A nanobody against a DUF1642 domain-containing protein

The starting design was a nanobody modelled against two parts of a DUF1642 domain-containing protein: its N-terminal helix and a later stretch of helices and loops.

Target sequence: MKNIEYEIAELELKKFFSLVDNDQMYYMPRCVVDKVWHEKLENEEEYKEFCRKYSEAYIQHKENKGEGILPWVPKYENKFGKLSPAWFTNEEGNVNTEIYDKYIKEGDIRVEWDCAPISTTD

Starting nanobody: QVQLVESGGGLVQAGGSLRLSCAASGITLDDAIMGWYRQAPGKERELVAGIFFGIRWTYYADSVKGRFTISRDNAKNTVYLQMNSLKPEDTAVYYCAALTLLEGSPQYWGQGTQVTVSS

Predicted complex (target, then binder):
């Protein structure tokens, strides 16, 4: 049974997939949202259905390591408002409250990422 | 021992209001993510509202935004769901849930309280 944290992270993944386009890089930070993405990738039929339902195209998962500012956050904020704590919650379920509070107060979202989506539409 | 006890359900006419309460024991609300779920007959359970780190962050399902408000009272160790402008579609068993931030902790559930909205 999925817990509250997983369900919130899954909802955030849906929002993220709805934004993915060819206009910029959609780096995925290390967090519980990325954990849910990896878990959905384990079941091909479920993942195809998820992409069909929540994105314009099939989203490939690609390794892309880096750190810095997430360029897609302004696009997210314009549509949905501030990022939820799920984006600042590690895979063990612990929230980095210091970084989250800084984001809320100052807008600073310096993070590390291991992955990025690649759309298969031409 | 963690226990969650819901109250406040009942029968209400469409357009009416109800306030659900979830009294928690064995946990401190500041140490948990608290949520309200509902399950209508023949439907999957859905997360309706959540509250994280006190009232600093709240979540609402799209179907209830603007009508439902989650809140807490730390002195009473109680979480509330204020439900306004109720619709027949809101008819369900409502469950309180708690997830502590301890690694490996289970999610805890209340027994549920029935909300029935008549047209």
């Amino acid at each position: 049974m999925k817990n509250i944290e997983y369900e919130i992270a899954e909802l955030e993944l849906k929002k993220f997939f709805s934004l993915v386009d060819n206009d910029q890089m959609y780096y995925m930070p290390r967090c519980v949202v990325d954990k849910v993405w990896h878990e959905k990738l384990e079941n091909e039929e479920e993942y195809k259905e998820f992409c069909r339902k929540y994105s314009e195209a099939y989203i490939q998962h690609k390794e892309n390591k880096g750190e810095g500012i997430l360029p897609w956050v302004p696009k997210y904020e314009n549509k949905f408002g501030k990022l939820s704590p799920a984006w600042f919650t590690n895979e063990e379920g612990n929230v980095n409250t210091e970084i989250y509070d800084k984001y809320i107060k100052e807008g600073d979202i310096r993070v590390e990422w291991d992955c990025a989506p690649i759309s298969t539409t031409d | 021992q963690v226990q969650l006890v819901e109250s406040g359900g009942g029968l209400v006419q469409a357009g009416g209001s109800l306030r659900l309460s979830c009294a928690a024991s064995g946990i401190t609300l500041d140490d948990a993510i608290m949520g309200w779920y509902r399950q209508a007959p023949g439907k999957e359970r859905e997360l309706v509202a959540g509250i994280f780190f006190g009232i600093r962050w709240t979540y609402y399902a799209d179907s209830v935004k603007g009508r439902f408000t989650i809140s807490r009272d730390n002195a009473k160790n109680t979480v509330y769901l204020q439900m306004n402008s109720l619709k027949p579609e809101d008819t369900a068993v409502y469950y309180c849930a708690a997830l502590t931030l301890l690694e490996g902790s289970p999610q805890y559930w209340g027994q549920g309280t029935q909300v029935t909205v008549s047209s």

Numbering runs sequentially along each chain, without an antibody scheme. Every structure and every verdict on binding here was computed, and none was checked by experiment.

The binder's I33 in CDR1, framework Y37 and L47, and L99 and Q107 in CDR3 gathered around target N3, I4, E5 and E7. Framework R45 and W109 covered target M1. In CDR2, F52 lay against target P85 and V95, W57 against I8, S84 and P85, and Y59 against L11. This design was the first lead.

1. F53→G with R56→T, both in CDR2, left predicted affinity about the same. Neither original side chain had a steady contact, and T56 only grazed target Y100. Binder I33 reached target E5 and W57 reached Y100, but Y37 lost its hydrogen bond to the I4 backbone. The mutant was set aside.

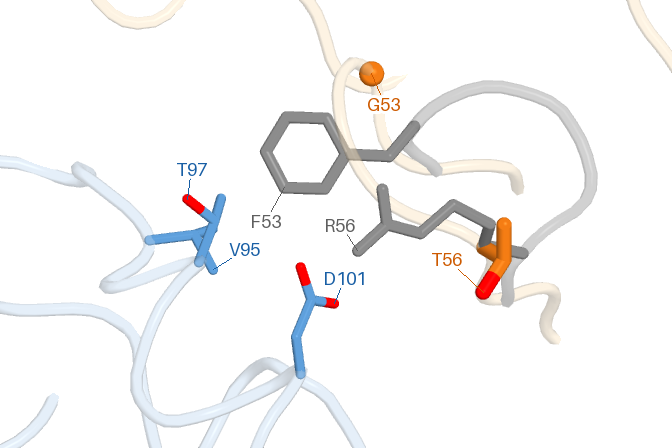
F53→G and R56→T near target V95, T97 and D101, with old side chains gray, new ones orange and target residues blue. Only one of the repeated predictions is pictured each time, with dashes for its possible hydrogen bonds; the text goes by what most predictions agree on, which may be fewer bonds.

2. A97→R with L99→I in CDR3 was strongly disfavored by the calculation. A97 had brushed target I4 and L99 had rested against N3 and E5, whereas the mutant could not be placed reliably. A long, charged arginine may have crowded I4, though the replacements were not tested separately.

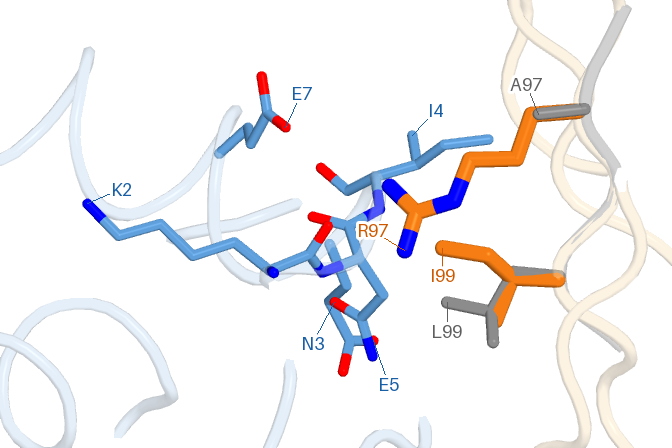
A97→R and L99→I laid onto the earlier pose, beside target N3, I4, E5 and E7.

3. F53→M with L99→V was predicted to be harmless. Position 53 still had no steady partner. The shorter V99 only skimmed target N3, while binder I33 picked up E5, perhaps compensating. The current lead stayed.

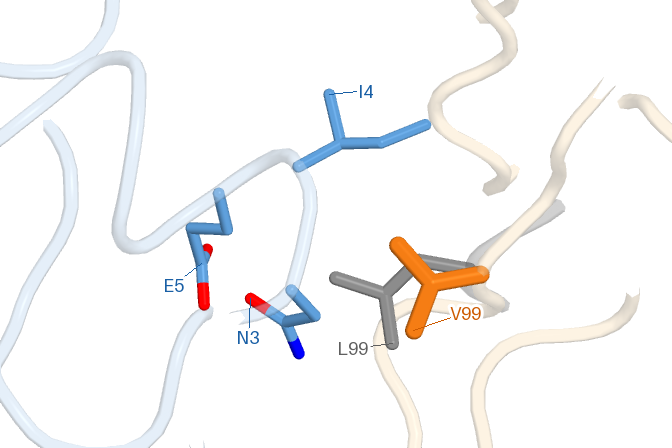
L99→V beside target N3, I4 and E5.

4. I33→V in CDR1 lowered predicted affinity. The isoleucine had leaned on target I4, and with valine the model found no dependable arrangement. Since only a methylene group was removed, this hydrophobic contact probably needed isoleucine's full reach.

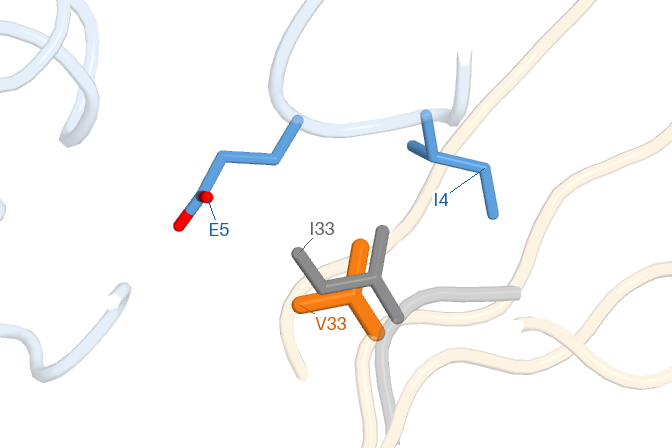
I33→V beside target I4 and E5.

5. With F52→Q and L99→F, predicted affinity was far lower. F52 had covered target P85 and V95, and L99 had met N3 and E5, but the mutant's placement was uncertain. Polar glutamine may have suited that greasy patch poorly, or the ring at 99 may have been too bulky.

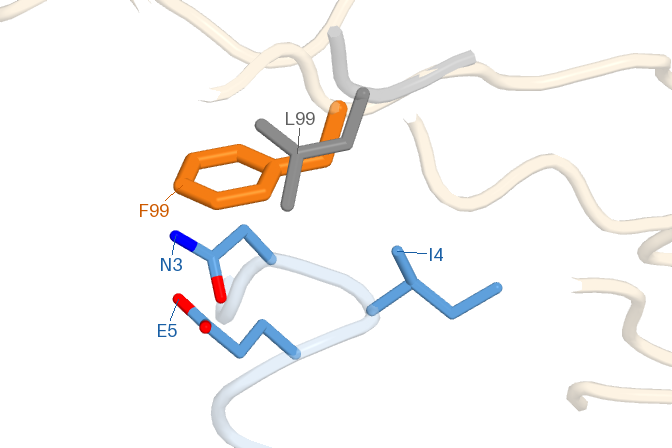
L99→F beside target N3, I4 and E5.

6. I33→F with Y59→F was predicted to be harmful. The original residues had touched target I4 and L11 respectively, and no trustworthy complex emerged without them. Either the added bulk at 33 or the missing hydroxyl at 59 could have been responsible.

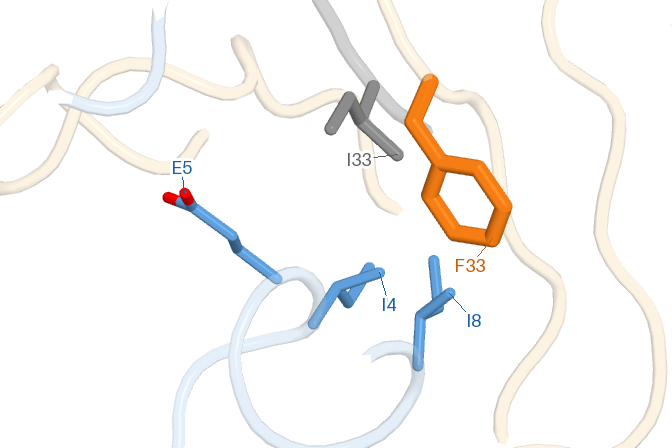
I33→F beside target I4, E5 and I8.

7. The calculation disfavored G35→E with L99→F. G35 in CDR1 had sat just within reach of target I4, with L99 against N3 and E5, and the mutant did not dock convincingly. Glutamate may have put charge beside a hydrophobic side chain, although F99 was also a suspect.

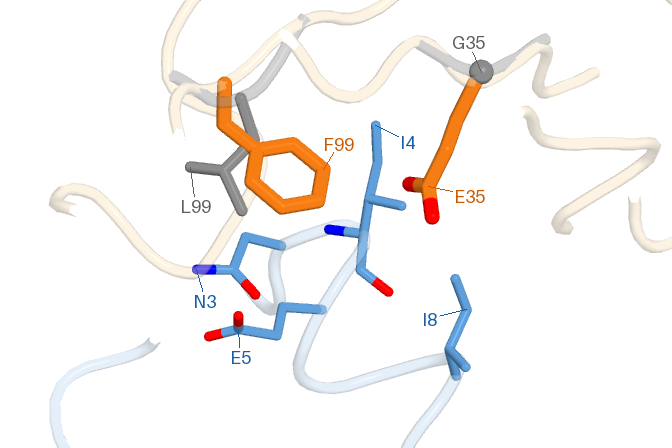
G35→E and L99→F laid onto the earlier pose, near target N3, I4, E5 and I8.

8. L102→G in CDR3 gave higher predicted affinity. The leucine had no steady partner, while glycine lightly touched target E92 and G93, and neighboring binder E103 gained a backbone-to-backbone hydrogen bond with E92. Glycine's small size and flexibility probably let the two loops approach. This mutant became the current lead.

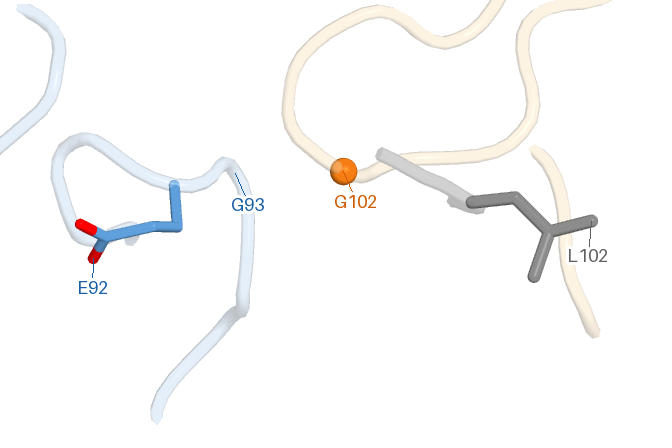
L102→G near target E92 and G93, with the old binder laid onto the new pose.

9. F52→W with I55→L in CDR2 was predicted to be helpful. In the current lead, F52 had rested on target V95, and the broader tryptophan covered P85 and A86 as well. Position 55 kept target P85 and Y100 and traded T97 for V95. Wider hydrophobic coverage was a plausible cause, though neither replacement could claim sole credit. Both were carried forward.

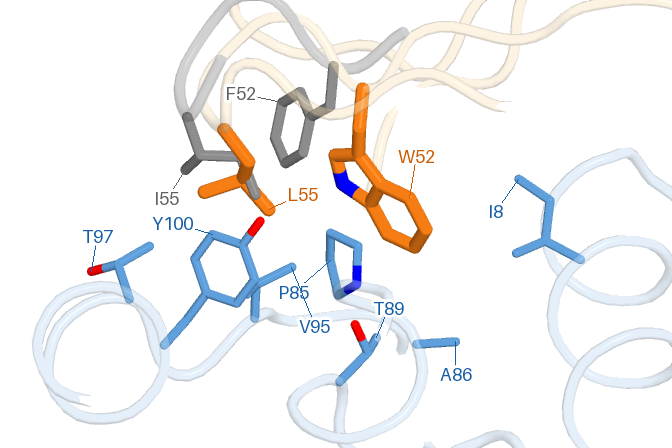
F52→W and I55→L among target P85, A86, V95, T97 and Y100.

10. M34→F with L55→P made little difference to predicted affinity. Position 34 in CDR1 only grazed target I4, before and after. Proline kept the contacts with target P85 and Y100 and gave up V95, which suggested some latitude at 55. The current lead was retained.

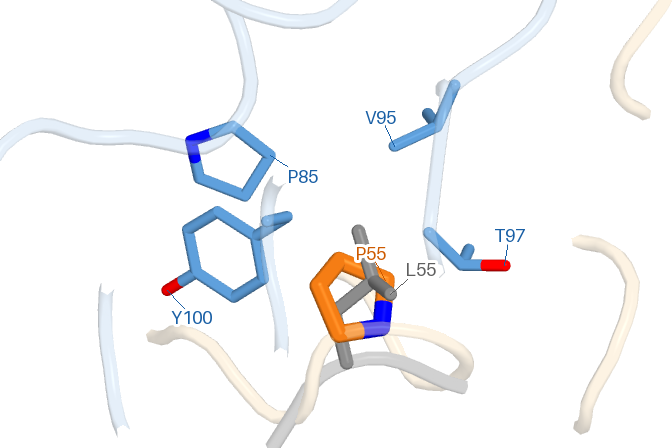
L55→P near target P85, V95, T97 and Y100.

11. W52→F with E103→K was predicted to be very harmful. The smaller ring held target P85 but released A86 and V95, and binder I33 lost E5. Lysine removed a like-charge pairing with target E92 and still touched it, but the backbone hydrogen bond disappeared. Any electrostatic benefit was apparently outweighed.

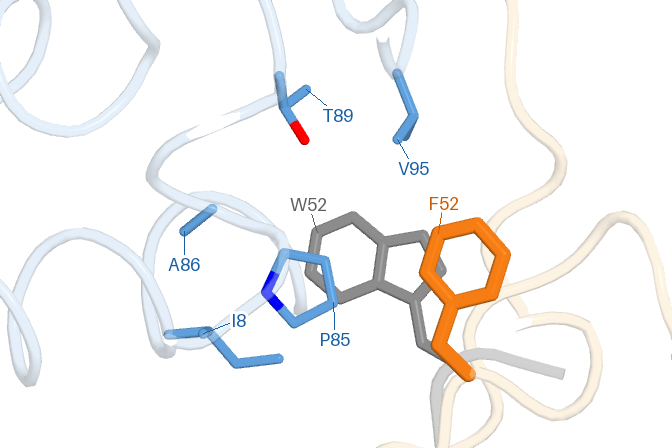
W52→F near target I8, P85, A86, T89 and V95.

12. The calculation was indifferent to L55→G with E103→D. Glycine gave up target P85, V95 and Y100, and aspartate lost both the hydrogen bond to E92 and the nearby like charge. Binder F53, however, moved onto target V95, T97 and Y100, possibly standing in for the leucine. Neither replacement was kept.

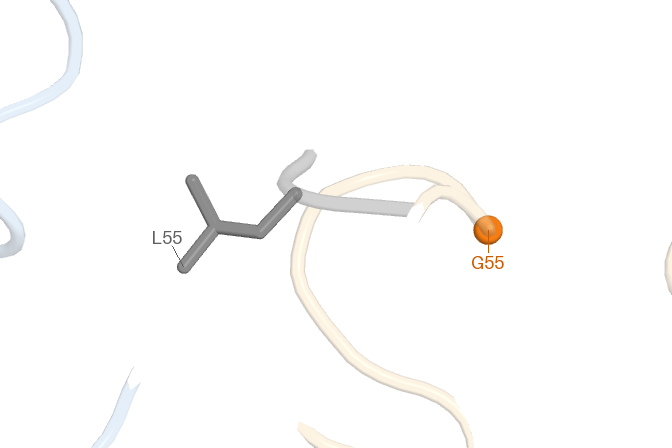
L55→G with the old binder laid onto the new pose and no target residue close enough to draw.

13. F53→G with G54→S in CDR2 raised predicted affinity. Neither position held a steady contact before or after, so the effect was presumably indirect, through loop shape. Binder W52 gained target E5 and L101 gained V95, while W52 and L55 left V95 and E103's packing against E92 was lost. G53 had brought no net gain in mutant 1, so S54 or the changed background may have mattered. This became the current lead.

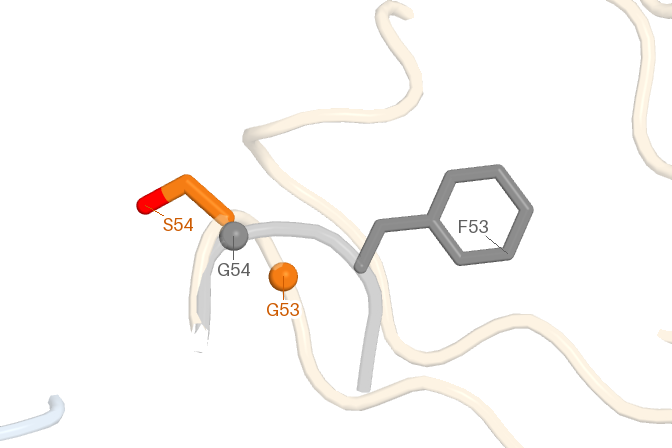
F53→G and G54→S, with no target residue close enough to draw.

14. W52→H was heavily disfavored by the calculation. Tryptophan had bridged target E5 and I8 on the first helix to P85, A86 and T89, whereas the smaller, more polar histidine merely brushed V95. Binder I33 lost E5, L101 lost V95, and G102 lost its backbone hydrogen bond with G93. New packing by Y37 on I4 and E103 on E92 did not make up for it. This single replacement argued for a large hydrophobic ring here.

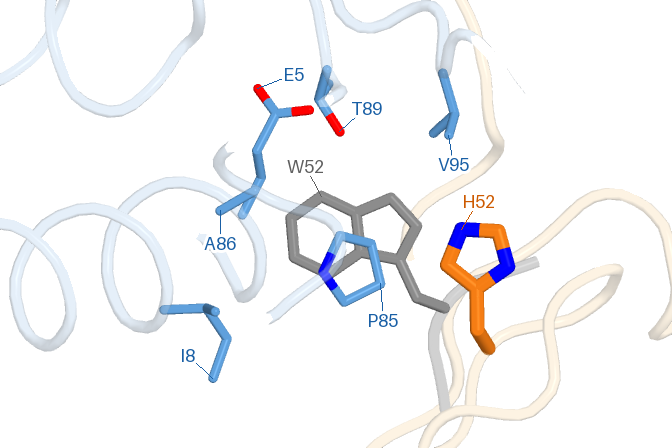
W52→H among target E5, I8, P85, A86, T89 and V95.

15. Predicted affinity fell sharply with I33→F and Y59→L. I33 had fitted against target I4 and E5, and Y59 against L11, but the mutant's position could not be settled. As in mutant 6, a ring at 33 may have been too large, though position 59 changed both times.

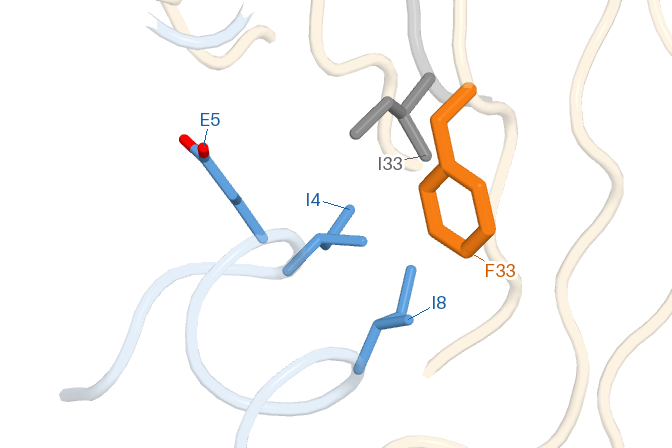
I33→F beside target I4, E5 and I8.

The best design was mutant 13, carrying F52→W, F53→G, G54→S, I55→L and L102→G. The calculation favored it greatly over the start and modelled its interface with confidence.

Final nanobody: QVQLVESGGGLVQAGGSLRLSCAASGITLDDAIMGWYRQAPGKERELVAGIWGSLRWTYYADSVKGRFTISRDNAKNTVYLQMNSLKPEDTAVYYCAALTLGEGSPQYWGQGTQVTVSS

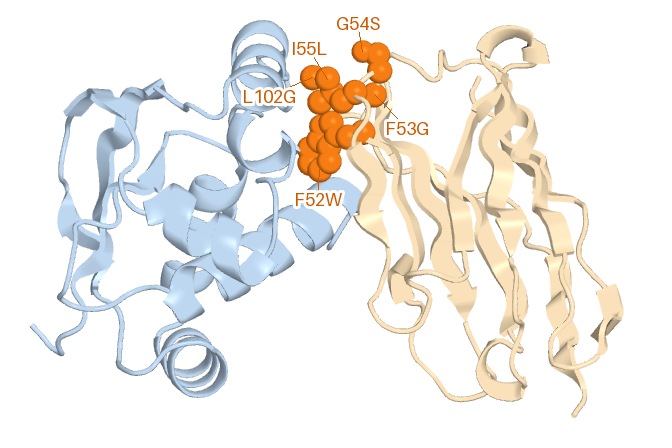
The final complex, with the target pale blue, the binder pale orange and side chains that differ from the start as orange spheres.

For this target, the predictions favor a large aromatic at binder position 52, with tryptophan spanning target I8 and the P85 region. They favor isoleucine at 33 against I4 and E5, and glycine at 102, whose backbone bonded to G93. Position 99 accommodated leucine or valine beside N3, while 55 tolerated varied side chains.

Binder W57 over I8, S84 and P85, Y59 on L11, L101 on V95, and L47 on I4 and I8 supplied further hydrophobic contact. Y37 hydrogen-bonded to E7 and Q107 to the I4 backbone. None of these was tested alone.

The predictions argue most directly against histidine at 52 and valine at 33. On evidence from paired replacements only, they also discourage phenylalanine at 33 or 99, lysine at 103, and charged side chains at 35 or 97, close to target I4.